User: Which surface does my minibinder cover on its target, a response regulator receiver domain-containing protein from Pseudomonas?

Target: MNVLLVDDTEFNRTLPRVLLERYGCRVSECSNGADALRMASEDDFDCVLLDIMMPGMSGIEVCQQLRRNPTLAQLRIIAYTAHALPAETCEIMAAGFDDILIKPIDIHNLLAMVGITAK

Starting binder: MSELEREIASFLELVAEIAKRGGEEERDQVMQYLYVMRVLRRDGDLDLEIMREFKKAIRKMLEAARQ

Modelled complex:
Amino acid sequence: MNVLLVDDTEFNRTLPRVLLERYGCRVSECSNGADALRMASEDDFDCVLLDIMMPGMSGIEVCQQLRRNPTLAQLRIIAYTAHALPAETCEIMAAGFDDILIKPIDIHNLLAMVGITAK
Amino acid sequence: MSELEREIASFLELVAEIAKRGGEEERDQVMQYLYVMRVLRRDGDLDLEIMREFKKAIRKMLEAARQ
Repeated sequence: MNVLLVDDTEFNRTLPRVLLERYGCRVSECSNGADALRMASEDDFDCVLLDIMMPGMSGIEVCQQLRRNPTLAQLRIIAYTAHALPAETCEIMAAGFDDILIKPIDIHNLLAMVGITAK
Repeated sequence: MSELEREIASFLELVAEIAKRGGEEERDQVMQYLYVMRVLRRDGDLDLEIMREFKKAIRKMLEAARQ
């Protein structure tokens, strides 16, 4: 299982990275939307865990651009956010995200959303 | 005291330092680590490697906050 973590802050990436690696994922990281788009087109990922609130290109815009690429139709895109009001949830799902992971991270939800069988 | 318990204790000392010296954002971030640590411990999934990674991340946060 290959996962791309996209978040502008290293501290926000450490927690999901440690958990995903613990359960056997190969994890790649980047800190901005442009790199996320480039990496997703250059490498094969099963899942992207994507922060919504990034400076410059937002996670919404990244998701929309990923969805325009038909070769990435199988890619799972999970929004990773501190909170989602109902209107924000609608906007996130409308952009093409497959699911929303709310901080603080729940290990079982994380594993289920990326498609890892929990022991 | 086991080695895991010693690592948890030293992790909690770092959490306390962030609570004392950090801003609201740093406090929110470290509370996420604390929450996850407690869930892992309750479920029997916490180990030394995880605790060392968590401590490493919080030490970097403290260093950044002091700049």

Reply: It covers a largely hydrophobic patch formed by the target's helical F11, L15, V18 and L19 and nearby P104 and I107. Binder helices 2 and 3 lie across it, and target E10, R17 and R22 form a charged rim. The structures and the effect of every substitution are computed predictions, not measurements.

User: With D28->E, does the binder become less sticky toward the target?

Reply: No, it is predicted to be about equally sticky. Neither acid makes a lasting target contact from this position on helix 2. The starting sequence remains the working design.

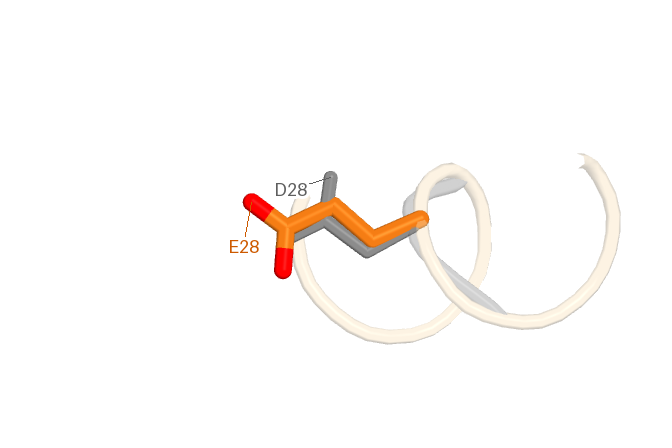
D28->E, with the old side chain gray and the new one orange; target residues, blue in close-ups, are too distant to appear here. Each close-up shows one of several predicted models, with close polar atoms joined by dashes; the text goes by what most predictions agree on, which may be fewer bonds.

User: Is the Q32->E/L40->M variant going to bind worse?

Reply: No, about equally in the prediction. On helix 2, E32 keeps glutamine's contact with target P104, adds L15 and K103, and hydrogen bonds to the I105 backbone. M40 retains target L19 but loses I107. Gains and losses may cancel, and neither substitution is kept.

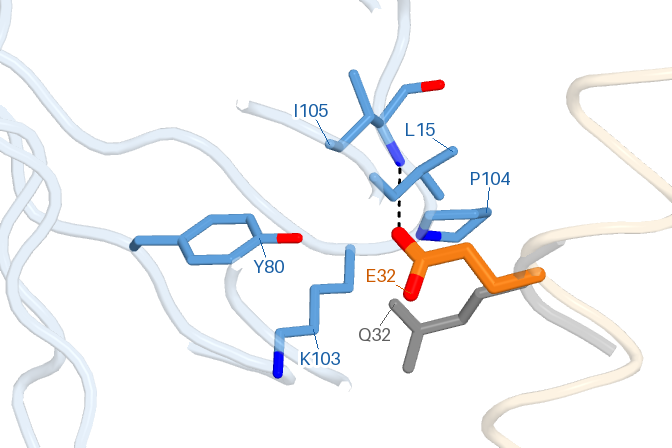
Q32->E beside target L15, Y80, K103, P104 and I105.

User: Explain how Q32->N/F54->W changes binding.

Reply: It leaves predicted binding about as is. N32 rests against target P104 as glutamine does, while W54 on helix 3 keeps target L15 and V18 and also reaches L19. The wider coverage brings no net benefit, so the working design stands.

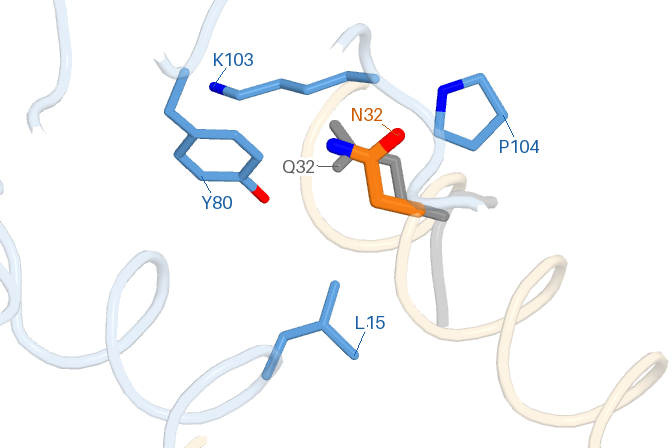
Q32->N beside target L15, Y80, K103 and P104.

User: Briefly: I58->A and binding?

Reply: A predicted improvement. I58 on helix 3 has no stable target contact, and alanine only grazes target F11. However, binder I18 and V30 now meet that ring, and Q29 meets target N12. The smaller side chain may let the helices settle around target F11. A58 joins the working design.

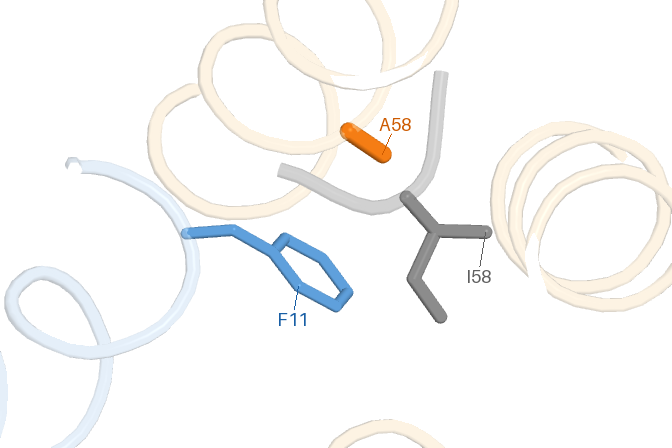
I58->A beside target F11.

User: If we introduce Y33->L/I50->L, should we expect the binder to improve?

Reply: No, expect a steep decline. In the working design, Y33 on helix 2 touches target F11 and L15 and hydrogen bonds to the F11 backbone, while I50 on helix 3 touches target V18 and R22. The variant cannot be placed reliably. Losing tyrosine's ring and hydroxyl is a plausible cause, but L50 could contribute. Both are dropped.

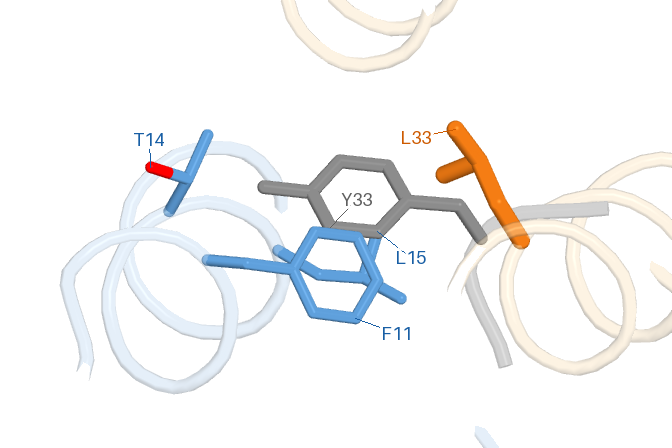
Y33->L beside target F11, T14 and L15.

User: Does Q32->V make the binder less sticky?

Reply: Yes, far less sticky by prediction. In the working design, Q32 hydrogen bonds to target Y80 and lies against K103 and P104. With valine, no dependable binding arrangement emerges. Its branched, nonpolar side chain cannot make that bond, suggesting that this site prefers a polar group. Q32 stays.

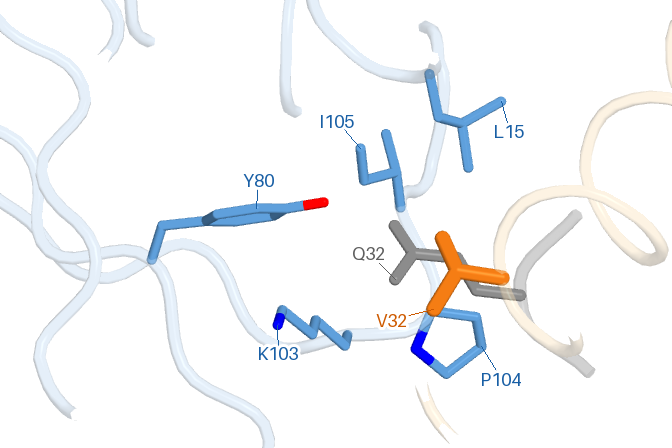
Q32->V laid onto the earlier design's pose, with target L15, Y80, K103, P104 and I105.

User: Is Q29->V going to bind the target worse?

Reply: Yes, the prediction is worse. Q29 on helix 2 touches target F11 and N12, whereas valine keeps only F11. Binder I18, V30 and Y33 also stop packing against that ring, and new hydrogen bonds to target N12 and T14 from elsewhere apparently do not compensate. Valine is not kept.

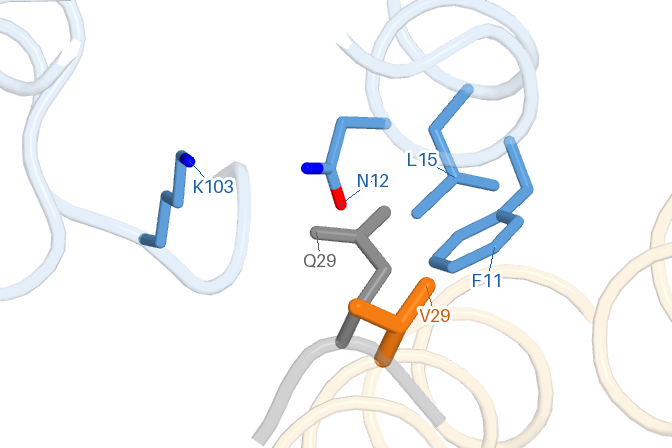
Q29->V beside target F11, N12, L15 and K103.

User: How does Q29->E change binding?

Reply: It boosts predicted binding. Glutamate is nearly glutamine's shape and preserves the contacts with target F11 and N12, while its charge adds a salt bridge to K103, the likely source of the gain. Binder Q32 also picks up a hydrogen bond to the target's I105 backbone. E29 is carried forward with A58.

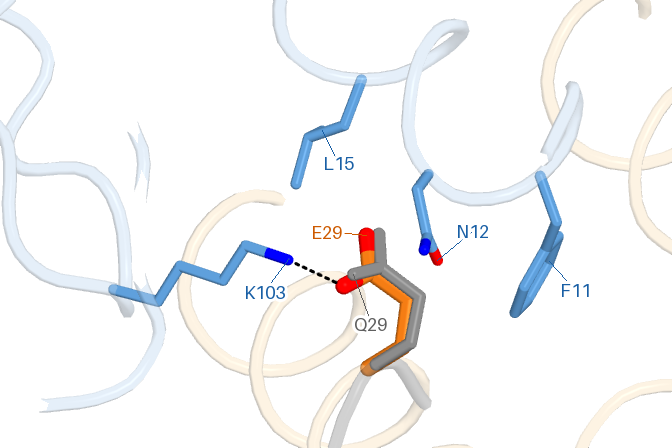
Q29->E beside target F11, N12, L15 and K103.

User: Briefly: E49->A/A58->R and binding?

Reply: The pair severely impairs predicted binding. On helix 3, E49 has no persistent target contact and A58 just brushes target F11. The variant's position on the target is uncertain. Arginine may crowd the space that alanine leaves, although its effect cannot be separated from that of A49. Neither is adopted.

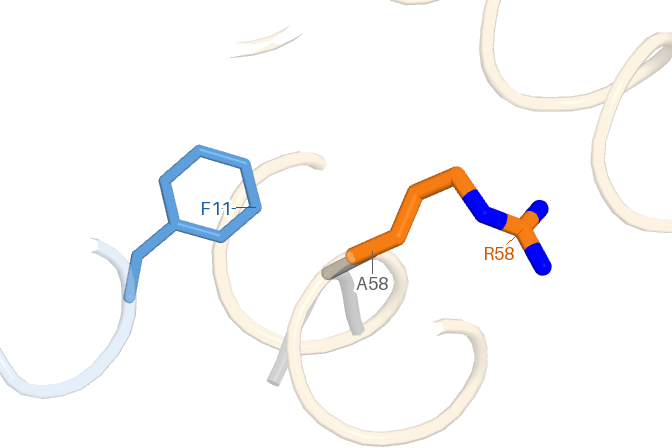
A58->R beside target F11.

User: If we introduce D28->E into the current working design, should we expect improvement?

Reply: No, expect no meaningful change. D28 has no consistent partner here, and the longer glutamate only skims target A82, apparently too lightly to matter. D28 stays.

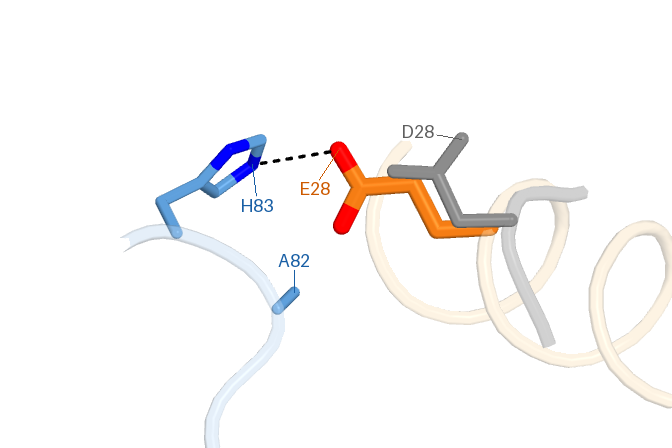
D28->E beside target A82 and H83.

User: With E29->W, does the binder become less sticky?

Reply: Yes, it is predicted to be much less sticky. Tryptophan touches target T9 and F11 but gives up N12 and the K103 salt bridge, and binder I18 and V30 lose target F11. Both the missing charge and the added bulk probably hurt. E29 stays.

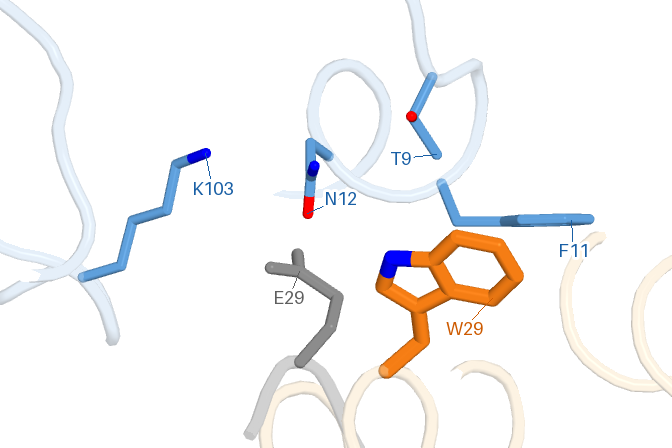
E29->W beside target T9, F11, N12 and K103.

User: Will the Y33->S/F54->M variant bind worse?

Reply: Yes, worse as modelled. S33 still touches target F11 but loses tyrosine's backbone hydrogen bond and its contact with target L15. M54 trades target V18 for F11, and binder E29 loses its salt bridge. Removing the aromatic rings may loosen the fit over the hydrophobic patch, though either substitution could be responsible. The working design is unchanged.

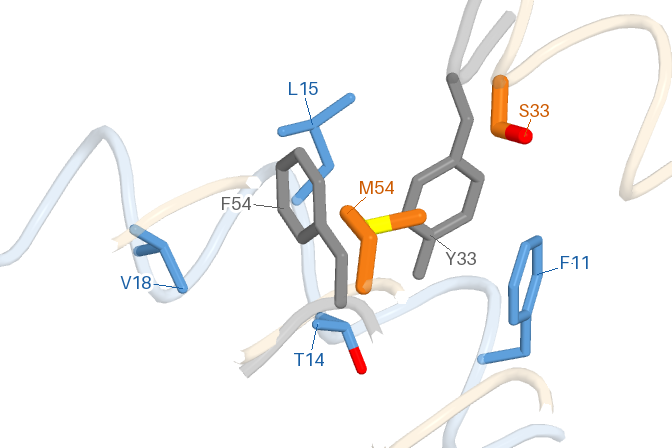
Y33->S/F54->M beside target F11, T14, L15 and V18.

User: Explain briefly how V30->K/Y33->F changes binding.

Reply: It sharply erodes predicted binding. V30 and Y33 on helix 2 both lie against target F11, and their replacements yield no trustworthy bound structure. Lysine would put a charge beside a nonpolar ring, and phenylalanine lacks tyrosine's hydrogen-bonding hydroxyl. Either could explain the loss, and neither is kept.

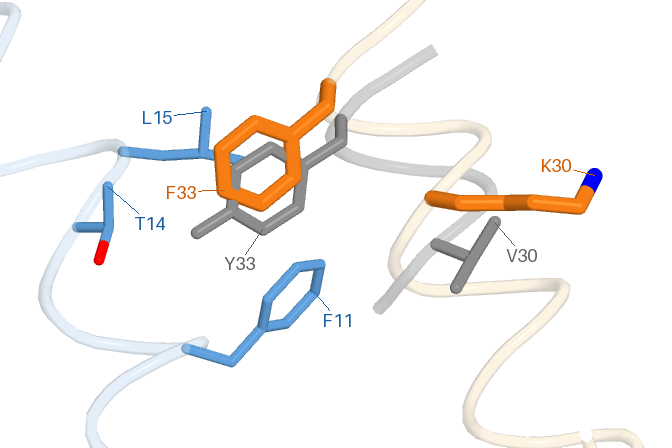
V30->K/Y33->F beside target F11, T14 and L15.

User: Briefly: Q32->N/K60->N and binding?

Reply: A large predicted improvement. The shorter N32 keeps the hydrogen bonds to target Y80 and the I105 backbone and still touches L15, K103 and P104. On helix 3, N60 replaces lysine's salt bridge to target E10 with a hydrogen bond. Binder D28 now meets target A82, and binder M61 meets target T9.

Shorter polar side chains may let the binder sit closer. Neither substitution can take the credit alone, particularly since Q32->N gives no gain when paired with F54->W in the starting design. Both enter the working design.

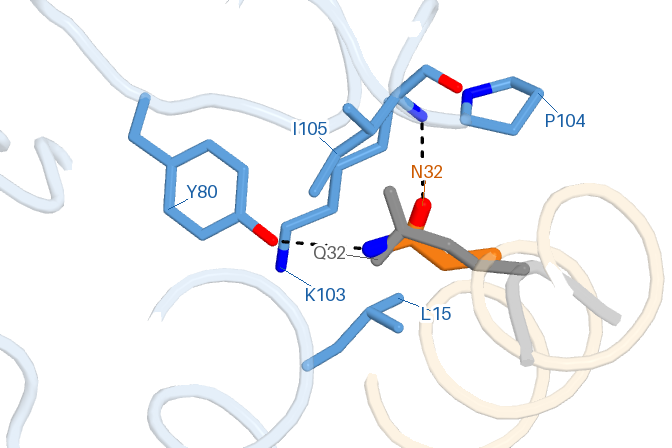
Q32->N beside target L15, Y80, K103, P104 and I105.

User: Should we expect I18->F/N32->W to improve the binder?

Reply: No, expect a large decline. On helix 1, F18 loses isoleucine's contact with target F11. W32 keeps target K103 and P104 and hydrogen bonds to N12, but forfeits the bonds to Y80 and I105. The whole binder shifts, perhaps to accommodate one or both larger rings. Neither is carried forward.

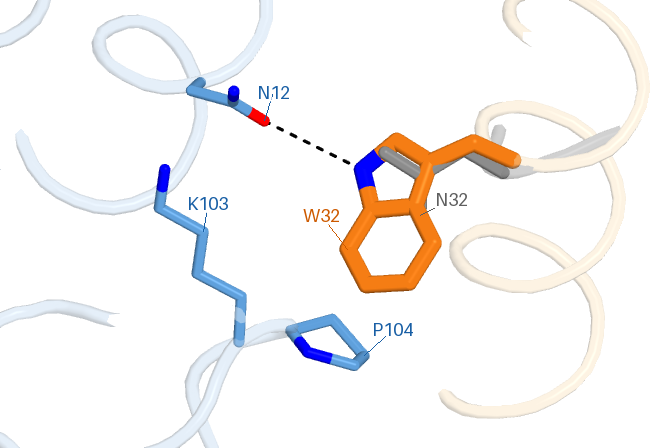
N32->W with the old binder laid onto the new pose, beside target N12, K103 and P104.

User: Does E25->D leave the binder less sticky?

Reply: No, about equally sticky by prediction. E25 on helix 2 has only a glancing contact with target M53, and the shorter aspartate has no regular partner. That contact seems to matter little, and E25 stays.

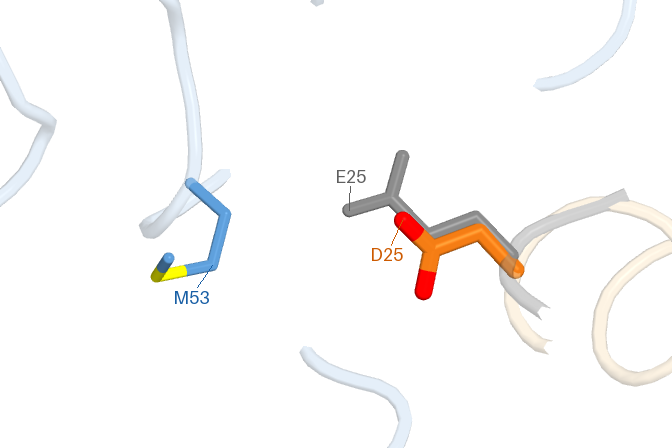
E25->D beside target M53.

User: Is L40->F going to bind worse?

Reply: Yes, it is predicted to bind worse. Phenylalanine keeps leucine's contacts with target L19 and I107 and adds R22, so the contacts alone do not explain the decline. A rigid ring may fit less comfortably than an aliphatic chain. L40 stays.

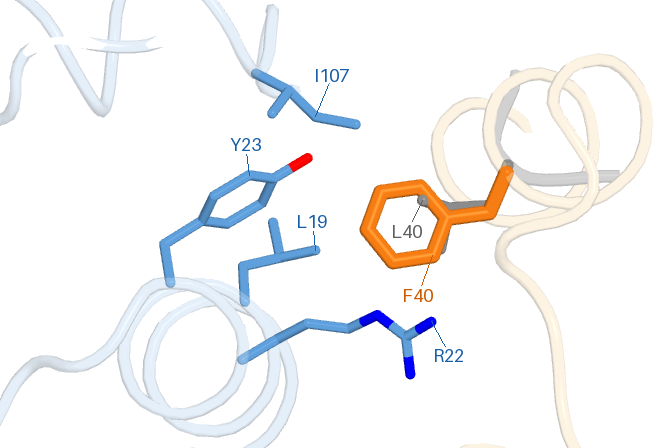
L40->F beside target L19, R22, Y23 and I107.

User: Which design is best overall?

Reply: The working design with Q29->E/Q32->N/I58->A/K60->N, which has a confidently modelled interface and is predicted to bind far better than the start.

Its sequence: MSELEREIASFLELVAEIAKRGGEEERDEVMNYLYVMRVLRRDGDLDLEIMREFKKAARNMLEAARQ

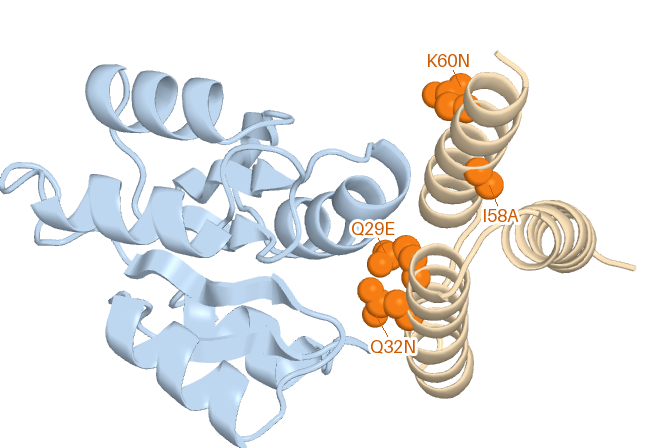
The final complex, with the target pale blue, the binder pale orange and side chains that differ from the start as orange spheres.

User: What does this target want from a binder?

Reply: The predictions favor a snug pocket around target F11, lined by binder V15, I18, V30, Y33, A57 and M61, with a small alanine at 58. Tyrosine at 33 supplies both packing and a hydrogen bond to the target backbone. Every variant replacing it fares worse, though always alongside another substitution. Binder V36, L40, I50 and F54 extend the hydrophobic cover over target L15, V18, L19 and I107.

Around that core, the predictions favor well-placed polar groups: glutamate at 29 for target K103, and asparagines together at 32 and 60, the first for target Y80 and the I105 backbone, the second for target E10. Binder D47 and E53 pair with target R22 and R17, although no variant probes them.

They argue against valine or tryptophan at 29, valine at 32 and phenylalanine at 40. Paired substitutions also cast doubt on lysine at 30, arginine at 58 and large rings at 18 and 32. Swapping one acid for the other at 25 or 28 is expected to change little.